Designing a nanobody against a Streptomyces CAP domain protein

The target is a CAP domain-containing protein from Streptomyces, possibly just one domain of it. Its site spans helices, strands and loops, and mixes charged side chains with tryptophans and other nonpolar groups.

Target sequence: MTPGAGAAGRSTADEYARRVVSLVNDHRRQAGCEPLRVDDRLTAAARAHAGDMASRGYYEHRSPEGRDGGDRITAAGYRWSRWAENIHKGPQGPQDAVTGWLGSATHEQIVTDCALTDTGVGVSLEPGGPWWVQDFAAGG

The binder is a nanobody of 116 residues, with this starting sequence: QLQLVESGGGLVQAGGSLRLSCTASGSTYYMGWFRQGPGKEREFVAYINVVNGNTYYADSVKGRFTISRDNAKNTLYLQMNSLKSEDTAVYYCAASPGAWSGSYVWGKGTRVTVSS

Folding the sequences together gives this model.
């Protein structure tokens, strides 16, 4: 039996998002960076993008309207001076999603950018995915 | 590399208007205005995505300030109307070239003083 309405952190997607942050912070520690802090605004932006990619069937940083991560983070109220976004479609769990990013030089460079201080992760588990979005920022 | 040069700052009476300009030396994707008042932290004023035209404003300036861009001149503007003494600050232009990652490059700033 599924529990009734509970805290947002009890869904599978929310659990996966927390695991992504933990895995990314483990790698950052090994690289000599401070851990990222979870930020509700970045989380809202990341969730929205993951959900939009799933519901409208695209896989890109830019939505069909041309809205991108900088726009989403700004619209969510985060006043970034530095930002980045990693997206991934397909990995069935958080370890696979993060391993995929760490195996790519450009994505791994974002993960280990020590000047980033805050993060938020959104995961959509709809058919055709999963879709994973991690937003990173500093300055908020 | 990308360089930003602000101009248009000055002394203006409360209730007046002023237009700031910022010319960029290279490609930009996001641009914005920030300001730093005496003894305060730098704060967000306005933002534009120069590719899609989306804009966002700090609550304190909504309805009074307008951000815009002339793509042909690679120049960002901030039209400031109904100025208040609390708008007194050094205004900084910021710009970033990246579409899925970026770090703002900052101008040197232009001083705006609003007298009562």
């Amino acid at each position: 039996m599924t529990p009734g309405a509970g805290a947002a952190g009890r869904s599978t997607a929310d659990e996966y998002a927390r695991r992504v942050v933990s895995l990314v912070n483990d790698h950052r520690r090994q690289a000599g960076c401070e851990p990222l802090r979870v930020d509700d605004r970045l989380t809202a932006a990341a969730r929205a993008h993951a959900g939009d990619m799933a519901s409208r069937g695209y896989y890109e940083h830019r939505s069909p309207e041309g809205r991108d991560g900088g726009d989403r983070i700004t619209a969510a109220g985060y006043r970034w001076s530095r930002w980045a976004e990693n997206i991934h479609k397909g990995p069935q769990g958080p370890q696979d999603a993060v391993t995929g990013w760490l195996g790519s030089a450009t994505h791994e460079q974002i993960v280990t950018d020590c000047a980033l201080t805050d993060t938020g992760v959104g995961v959509s588990l709809e058919p055709g995915g999963p879709w994973w979005v991690q937003d990173f920022a500093a300055g908020g | 590399q990308l360089q930003l040069v602000e101009s248009g700052g000055g002394l203006v009476q409360a209730g007046g208007s002023l237009r700031l300009s910022c010319t960029a030396s290279g490609s930009t994707y996001y641009m914005g205005w920030f300001r730093q008042g005496p003894g305060k932290e730098r704060e967000f004023v306005a933002y534009i995505n120069v590719v899609n035209g989306n804009t966002y404003y700090a609550d304190s300036v909504k309805g009074r300030f307008t951000i815009s861009r002339d793509n042909a001149k690679n120049t960002l503007y901030l039209q400031m109307n109904s100025l208040k003494s609390e708008d007194t600050a050094v205004y900084y232009c910021a710009a970033s070239p990246g579409a899925w990652s970026g770090s703002y490059v900052w101008g040197k700033g232009t001083r705006v003083t609003v007298s009562s």

All structures here are computed rather than measured, as is every verdict on whether a mutation helps or harms binding. Residues are numbered sequentially along each chain, not by an antibody scheme.

In the starting model, binder Tyr29, Tyr30, Tyr47, Asn49, Asn52 and Asn54 form hydrogen bonds around target Asp68 and Asp71. Binder Trp100, Gly102 and Tyr104 pair their backbone with that of target Glu85, Trp83 and Ser81, respectively. Each candidate is made from the best design so far and compared with it, and its mutations are kept only if it is predicted to be better.

1. Is the Asn49Ile candidate likely to gain or lose affinity for the target? It is predicted to lose affinity. Binder Asn49 hydrogen-bonds to target Asp68 and Asp71 and rests against the latter. Isoleucine is similar in size, but its side chain cannot donate a hydrogen bond, so it probably leaves two carboxylates facing a greasy group. The candidate has no reliable modelled position on the target.

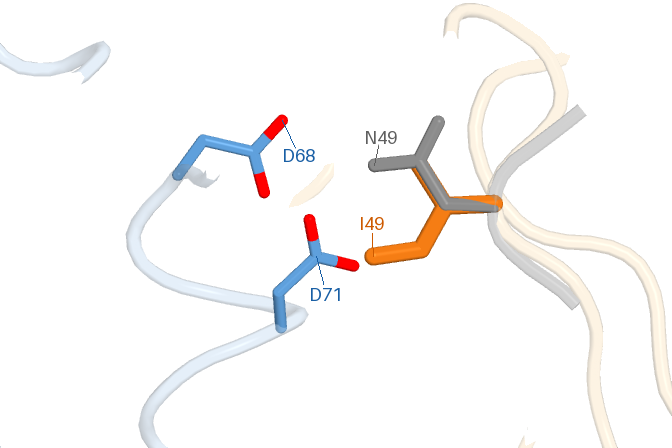
Asn49Ile is shown with target Asp68 and Asp71, with the old side chain in gray, the new one in orange and target residues in blue. The close-ups each come from a single predicted structure, whose polar contacts are dashed; only those that persist from model to model count as bonds in the text.

2. Does Tyr30Leu raise binding? It doesn't; predicted binding falls sharply. Binder Tyr30 hydrogen-bonds to target Asp68 and the backbone of Gly70, and lies against both, as well as Trp80 and Trp83. Leucine has neither the hydroxyl nor the broad ring, which may be why no convincing complex emerges.

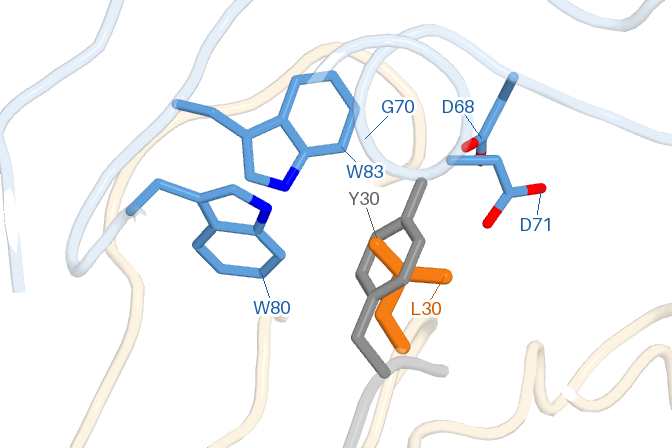
Tyr30Leu is shown with target Asp68, Gly70, Asp71, Trp80 and Trp83.

3. In your opinion, does Gly102Tyr push affinity up or down? Down, by prediction. Binder Gly102 makes a backbone hydrogen bond with the backbone of target Trp83. Glycine permits close approaches and unusual backbone angles, so a large ring may crowd or distort this pairing, though the new arrangement is too uncertain to show it.

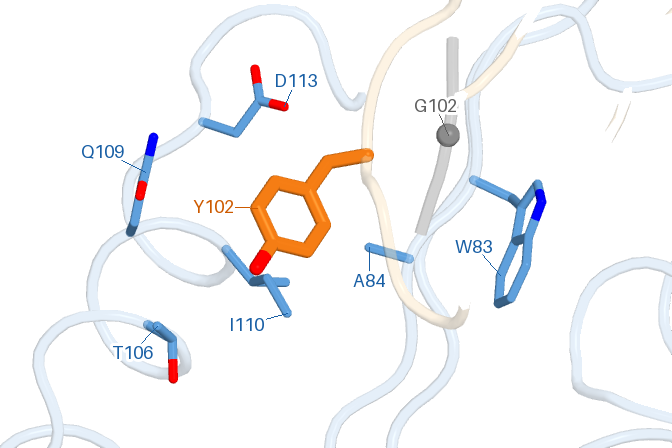
Gly102Tyr is shown with target Trp83, Ala84, Thr106, Gln109, Ile110 and Asp113.

4. Is the candidate with Tyr29Lys and Gly102Asn predicted to be the better binder? No, it is predicted to be worse, and it cannot be placed with confidence. Binder Tyr29 hydrogen-bonds to target Arg62 and Asp68; a lysine might suit the aspartate but repel the arginine. Asparagine again adds a side chain where binder Gly102 meets target Trp83. Either mutation, or both, could be responsible.

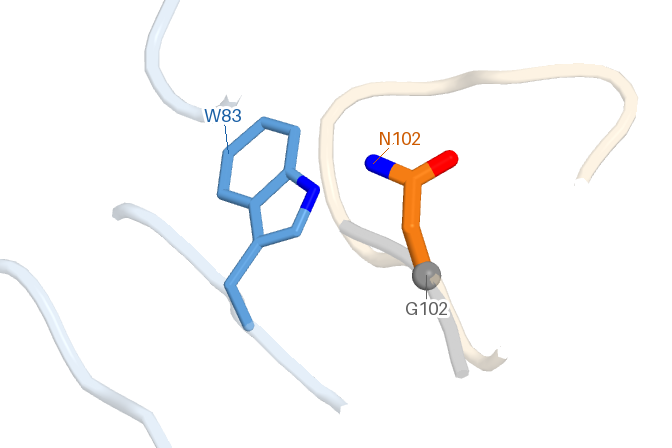
Gly102Asn is shown with target Trp83.

5. In what direction, if any, would Asn54Gly move binding? Downward, according to the prediction. Binder Asn54 hydrogen-bonds to target Asp71. Glycine removes the amide and makes the loop more flexible, and either effect could explain why the candidate finds no dependable fit.

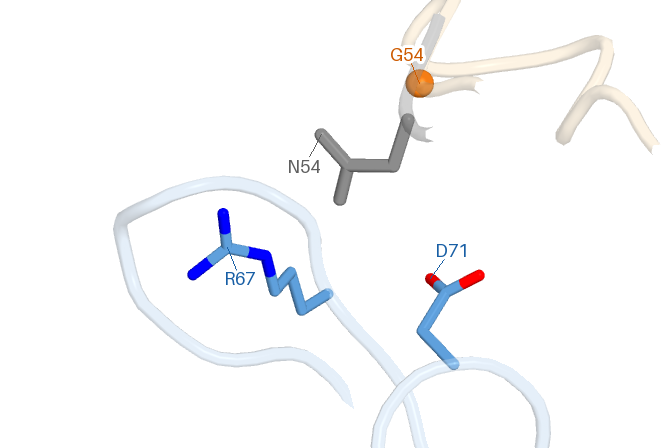
Asn54Gly is shown with target Arg67 and Asp71.

6. Would you expect Tyr29Asn to gain or lose affinity? A loss is predicted, with no well-defined complex. Asparagine can form hydrogen bonds, but it is much shorter than tyrosine. In this design it may be unable to reach target Arg62 and Asp68, the partners of binder Tyr29.

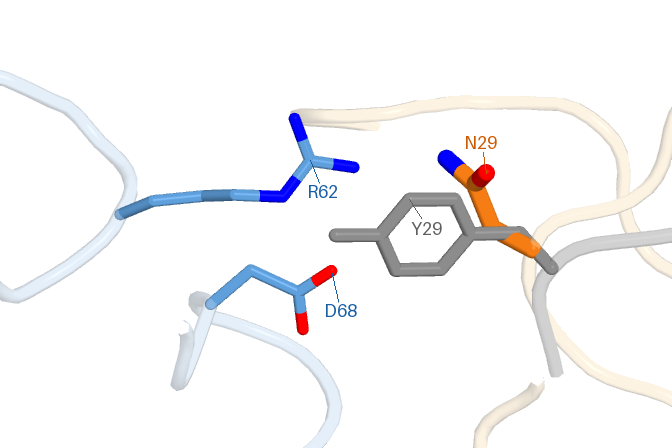
Tyr29Asn is shown with target Arg62 and Asp68.

7. Does Tyr104Phe raise binding? It does in the prediction, and this becomes the best design so far. Like the tyrosine, binder Phe104 lies against target Trp80 and Ser81 and keeps the backbone hydrogen bond with Ser81. Elsewhere, target Asp71 gains a hydrogen bond from binder Tyr56 and loses those from binder Tyr47. The deleted hydroxyl has no evident target partner, so removing it may spare the cost of taking a polar group out of water. The contacts alone do not explain the gain.

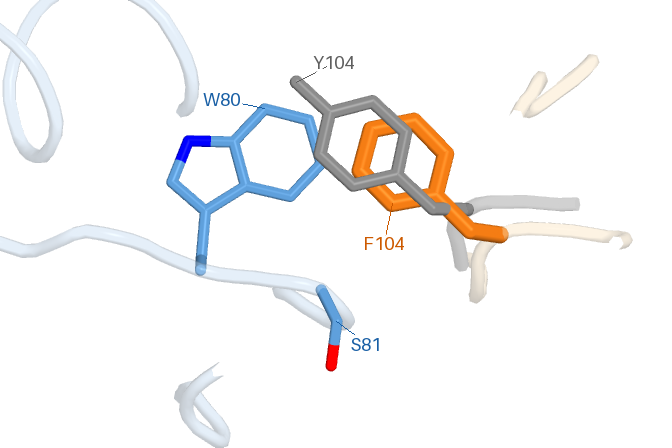
Tyr104Phe is shown with target Trp80 and Ser81.

8. Do you think Tyr29Trp with Tyr56Asp pushes affinity up or down? Far down, by prediction, leaving no trustworthy bound structure. Binder Tyr29 now only grazes target Arg62, whereas binder Tyr56 hydrogen-bonds to target Asp71 and leans on Thr74. An aspartate at 56 would give up the ring and bring negative charge toward Asp71. That is a plausible cause, but the bulkier tryptophan at 29 may contribute too.

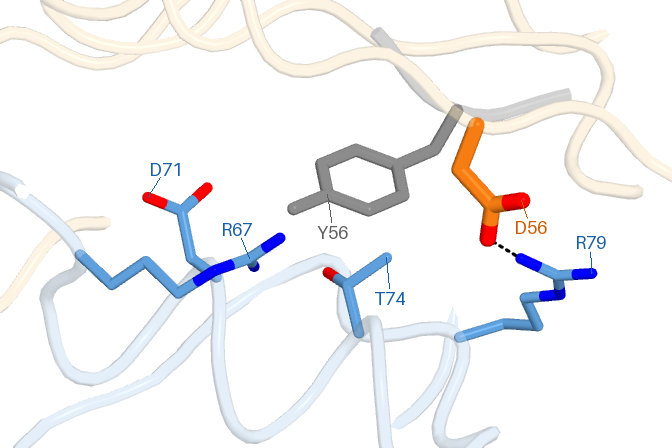
Tyr56Asp is shown with target Arg67, Asp71, Thr74 and Arg79.

9. Is the Val51Tyr candidate predicted to be the better binder? Yes, it is predicted to be better, and Tyr51 is carried forward with Phe104. Binder Val51 hardly reaches target Arg62, while the tyrosine settles against it. Binder Trp100 also gains contact with target Trp83. An aromatic ring is a good partner for arginine's flat, positively charged end, so the longer reach probably turns a marginal contact into a useful one.

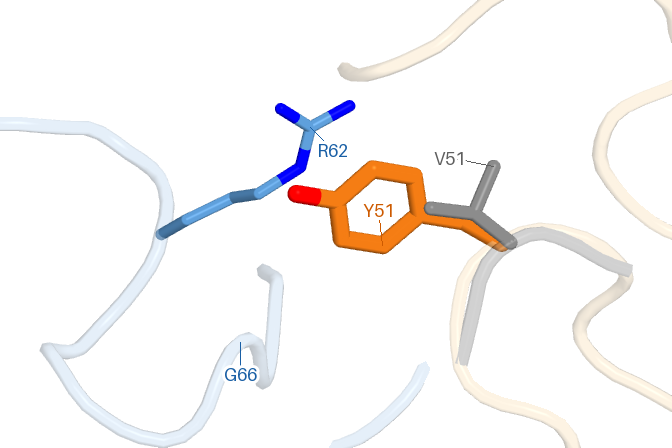
Val51Tyr is shown with target Arg62 and Gly66.

10. Which way, if any, would Ala99Ser with Ser101Arg move binding? Steeply downward in the prediction, with no credible placement. Binder Ala99 lightly brushes target Arg62, Asp68 and Trp83, and binder Ser101 sits against target Ala84. The pair adds polarity, bulk and charge to a loop that runs close to the target, and this candidate cannot separate those effects.

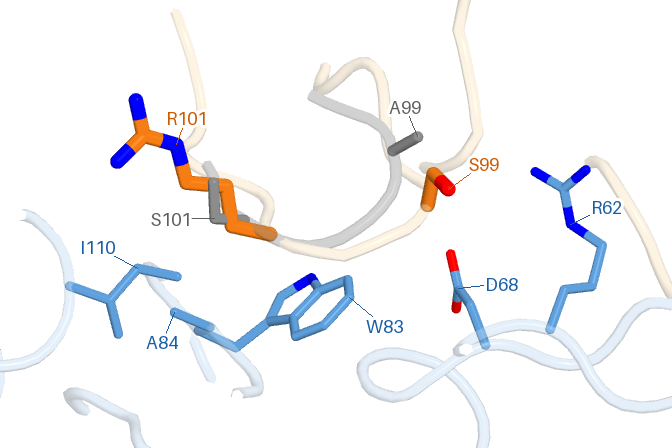
Ala99Ser and Ser101Arg are shown with target Arg62, Asp68, Trp83, Ala84 and Ile110.

11. Is Ser101Arg alone likely to gain or lose affinity? It is predicted to lose a great deal, so this mutation is enough to do serious harm without Ala99Ser. Again the bound arrangement is unresolved. The small serine fits against target Ala84, where a long arginine may lack room, and its charge may also be unwelcome near target Arg82.

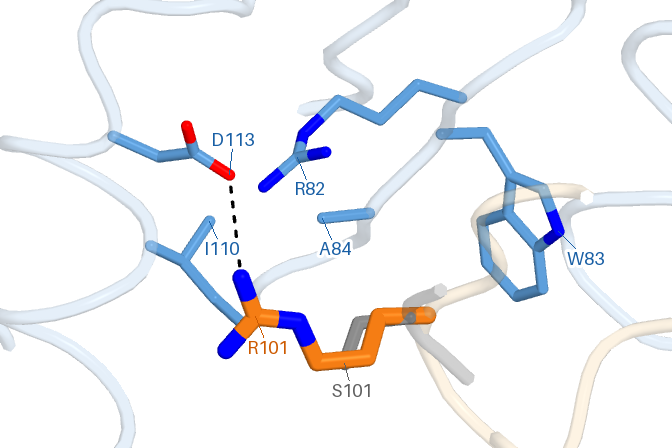
Ser101Arg is shown with target Arg82, Trp83, Ala84, Ile110 and Asp113.

12. Does Trp100Tyr raise binding? It doesn't; it lowers predicted binding. Binder Tyr100 preserves the contact with target His61 and the backbone hydrogen bond with Glu85, but loses the packing that tryptophan makes against target Trp83. The larger double ring seems able to span two target side chains where a single ring covers only one.

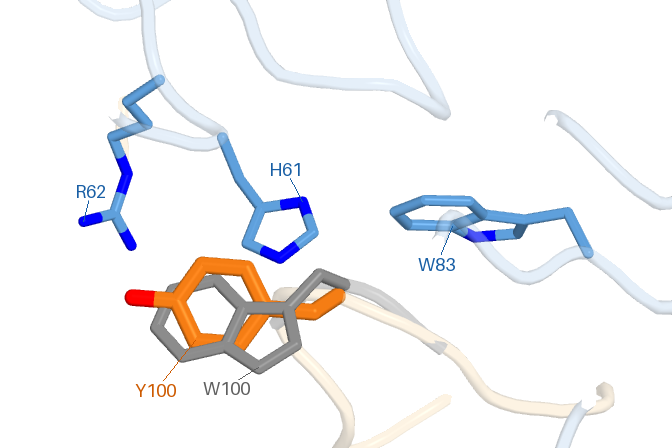
Trp100Tyr is shown with target His61, Arg62 and Trp83.

13. What is your view of Asn54Ser with Ser103Asp: does affinity go up or down? Predicted affinity goes far down. Binder Asn54 only skims target Arg67 and Asp71 at this stage, and serine keeps just the faint contact with Asp71. At binder position 103, a hydrogen bond to target Arg82 becomes a salt bridge, with packing preserved. These contacts do not explain so large a loss, and they show that a new salt bridge is no guarantee of a better design.

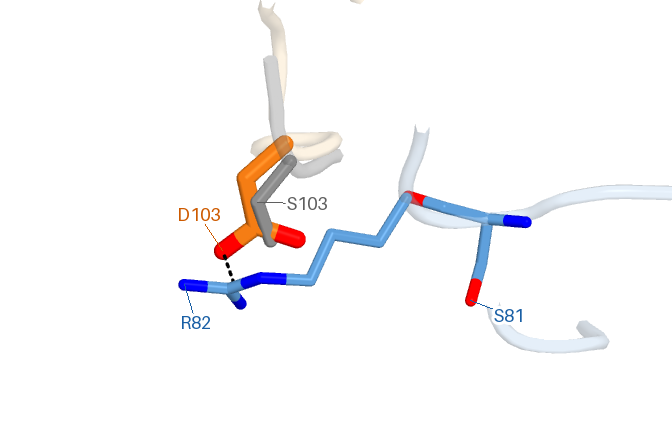
Ser103Asp is shown with target Ser81 and Arg82.

14. Is the candidate with Tyr29Asn and Ser103Asp predicted to be the better binder? Yes, it is predicted to be better, and both mutations join Tyr51 and Phe104. The binder shifts on the target. Its residue 29 gives up hydrogen bonds to target Arg62 and Asp68 and keeps no consistent contact, while its residue 103 leaves target Arg82 and only just reaches Gln109. Binder Phe44 now packs against target Trp80 and Ser81, and binder Tyr47 hydrogen-bonds to target Asp68. Binder Tyr30 loses its contact with target Gly70 and its hydrogen bonds to Asp68 and the Asp71 backbone. The gain probably comes from this rearrangement, since the new side chains touch so little. Each mutation appears in an earlier, poorer candidate, and neither can take the credit alone.

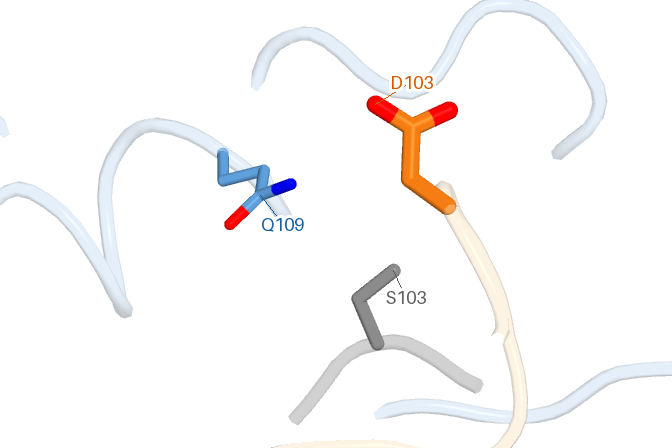
Ser103Asp is shown with target Gln109.

15. In what direction, if any, would Tyr30Arg with Asn52Ser move binding? Sharply downward, by prediction. Binder Tyr30 rests on target Trp83, whereas the arginine forms salt bridges with target Asp68 and Asp71 and contacts Trp80. Binder Ser52 still touches target Gly66 but lacks asparagine's hydrogen bonds to that residue's backbone and to Asp71. The binder shifts again: its Asn29 hydrogen-bonds to target Arg62 and Asp68, its Tyr47 switches from target Asp68 to Asp71, and its Phe44 leaves target Trp80 and Ser81. The new charge pairs apparently fail to repay the lost packing and hydrogen bonds, though the blame cannot be divided between the mutations.

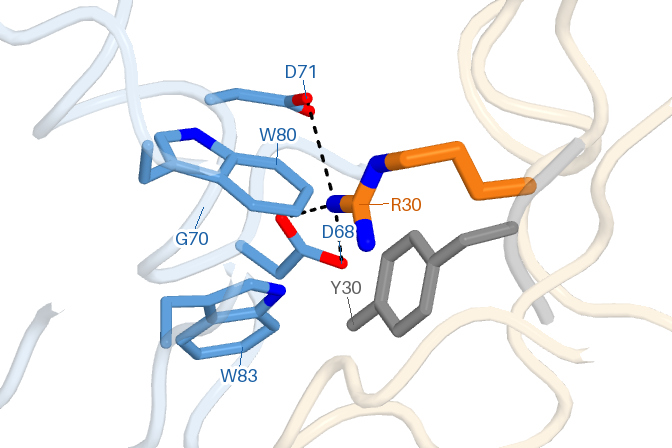
Tyr30Arg is shown with target Asp68, Gly70, Asp71, Trp80 and Trp83.

16. Is Phe104Tyr, which restores the starting residue, likely to gain or lose affinity? A large loss is predicted, and the candidate has no reliable bound position. Binder Phe104 now makes only glancing contact with target Arg82, too little to explain the result. Still, phenylalanine is favored over tyrosine in both backgrounds, which suggests that the hydroxyl carries a cost, perhaps through the shape of the binder's own loop.

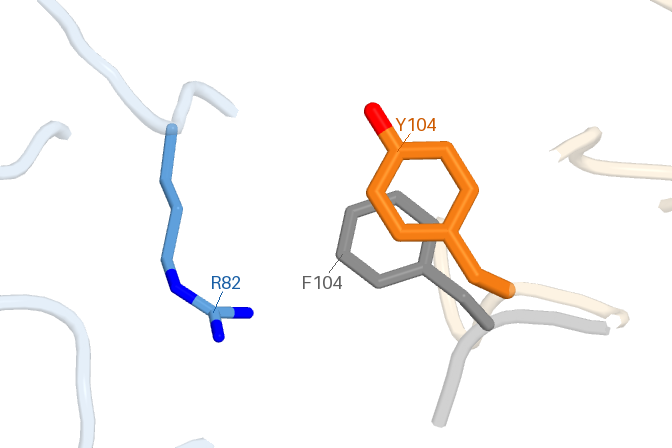
Phe104Tyr is shown with target Arg82.

17. Does Ala99Ser alone raise binding? It doesn't; predicted binding drops steeply, and no clear complex forms in the model. In the best design so far, binder Ala99 nestles against target Ala84 and Ile110, both nonpolar. Serine adds only a hydroxyl, but that group would probably have to shed water without finding a hydrogen-bond partner in return.

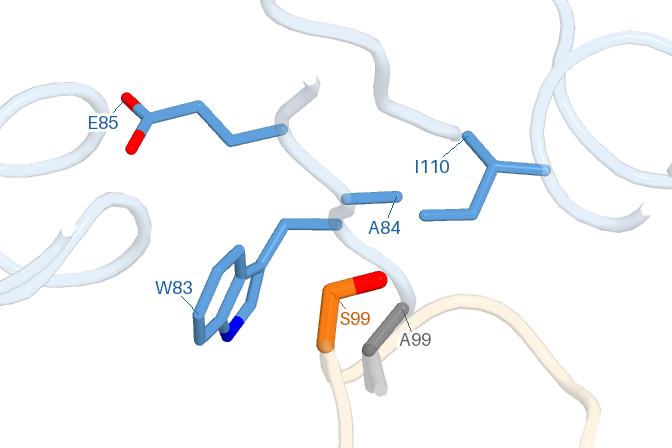
Ala99Ser is shown with target Trp83, Ala84, Glu85 and Ile110.

18. Would you say Trp100Tyr pushes affinity up or down in the present design? Far down, by prediction, with the binder's position left uncertain. Binder Trp100 now lies against target Trp80 and Trp83, pairs its backbone with that of Trp83, and hydrogen-bonds to the backbone of target Ser81. Tyrosine offers less ring surface and places its donor differently. The loss is greater than in candidate 12, plausibly because the tryptophan now does more.

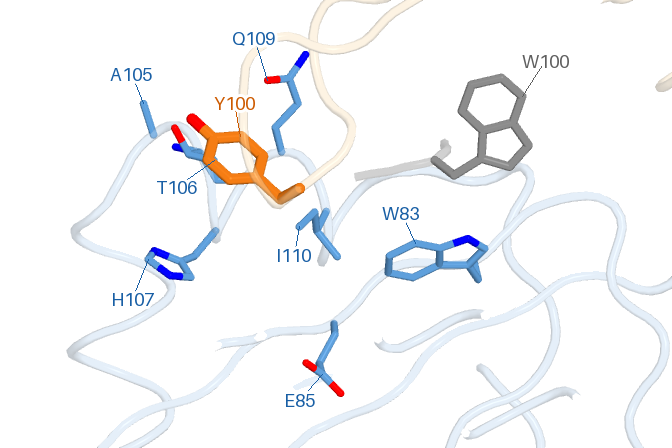
Trp100Tyr is shown with target Trp83, Glu85, Ala105, Thr106, His107, Gln109 and Ile110.

The best design overall is candidate 14, which carries Tyr29Asn, Val51Tyr, Ser103Asp and Tyr104Phe. It is predicted to be a far better binder than the starting design, and its interface is modelled with moderate confidence.

Final sequence: QLQLVESGGGLVQAGGSLRLSCTASGSTNYMGWFRQGPGKEREFVAYINVYNGNTYYADSVKGRFTISRDNAKNTLYLQMNSLKSEDTAVYYCAASPGAWSGDFVWGKGTRVTVSS

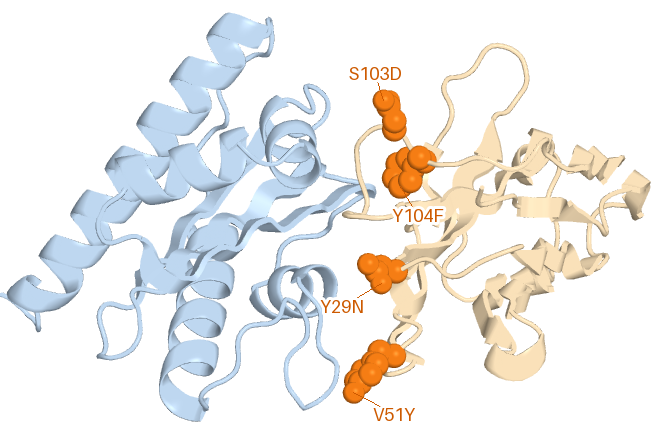
The final complex is shown with the target in pale blue, the binder in pale orange and the side chains that differ from the start as orange spheres.

What, then, does this target want from a binder? Around target Asp68 and Asp71, the predictions favor neutral hydrogen-bond donors: binder Tyr47, Asn49, Asn52, Asn54 and Tyr56. Candidates that remove, shorten or acidify one of these side chains all fare worse, although several carry a second mutation.

Against target Trp80 and Trp83, the predictions favor aromatic rings. Binder Trp100 contacts both and outperforms tyrosine in both arrangements, while binder Tyr30, Phe44, Tyr47 and Tyr56 add further packing. Tyrosine is also favored over valine at binder position 51, against target Arg62.

Beside binder Trp100, the predictions favor small residues: Ala99 against target Ala84 and Ile110, and Ser101 and Gly102, which hydrogen-bond to target Asp113. Phenylalanine is preferred at binder position 104 despite little direct contact, and binder Asn29 and Asp103 are supported only as a pair. The predictions argue against a hydroxyl at binder position 99 or 104, against bulk at 101 or 102, and against assuming that a new salt bridge will make up for lost ring packing or hydrogen bonds.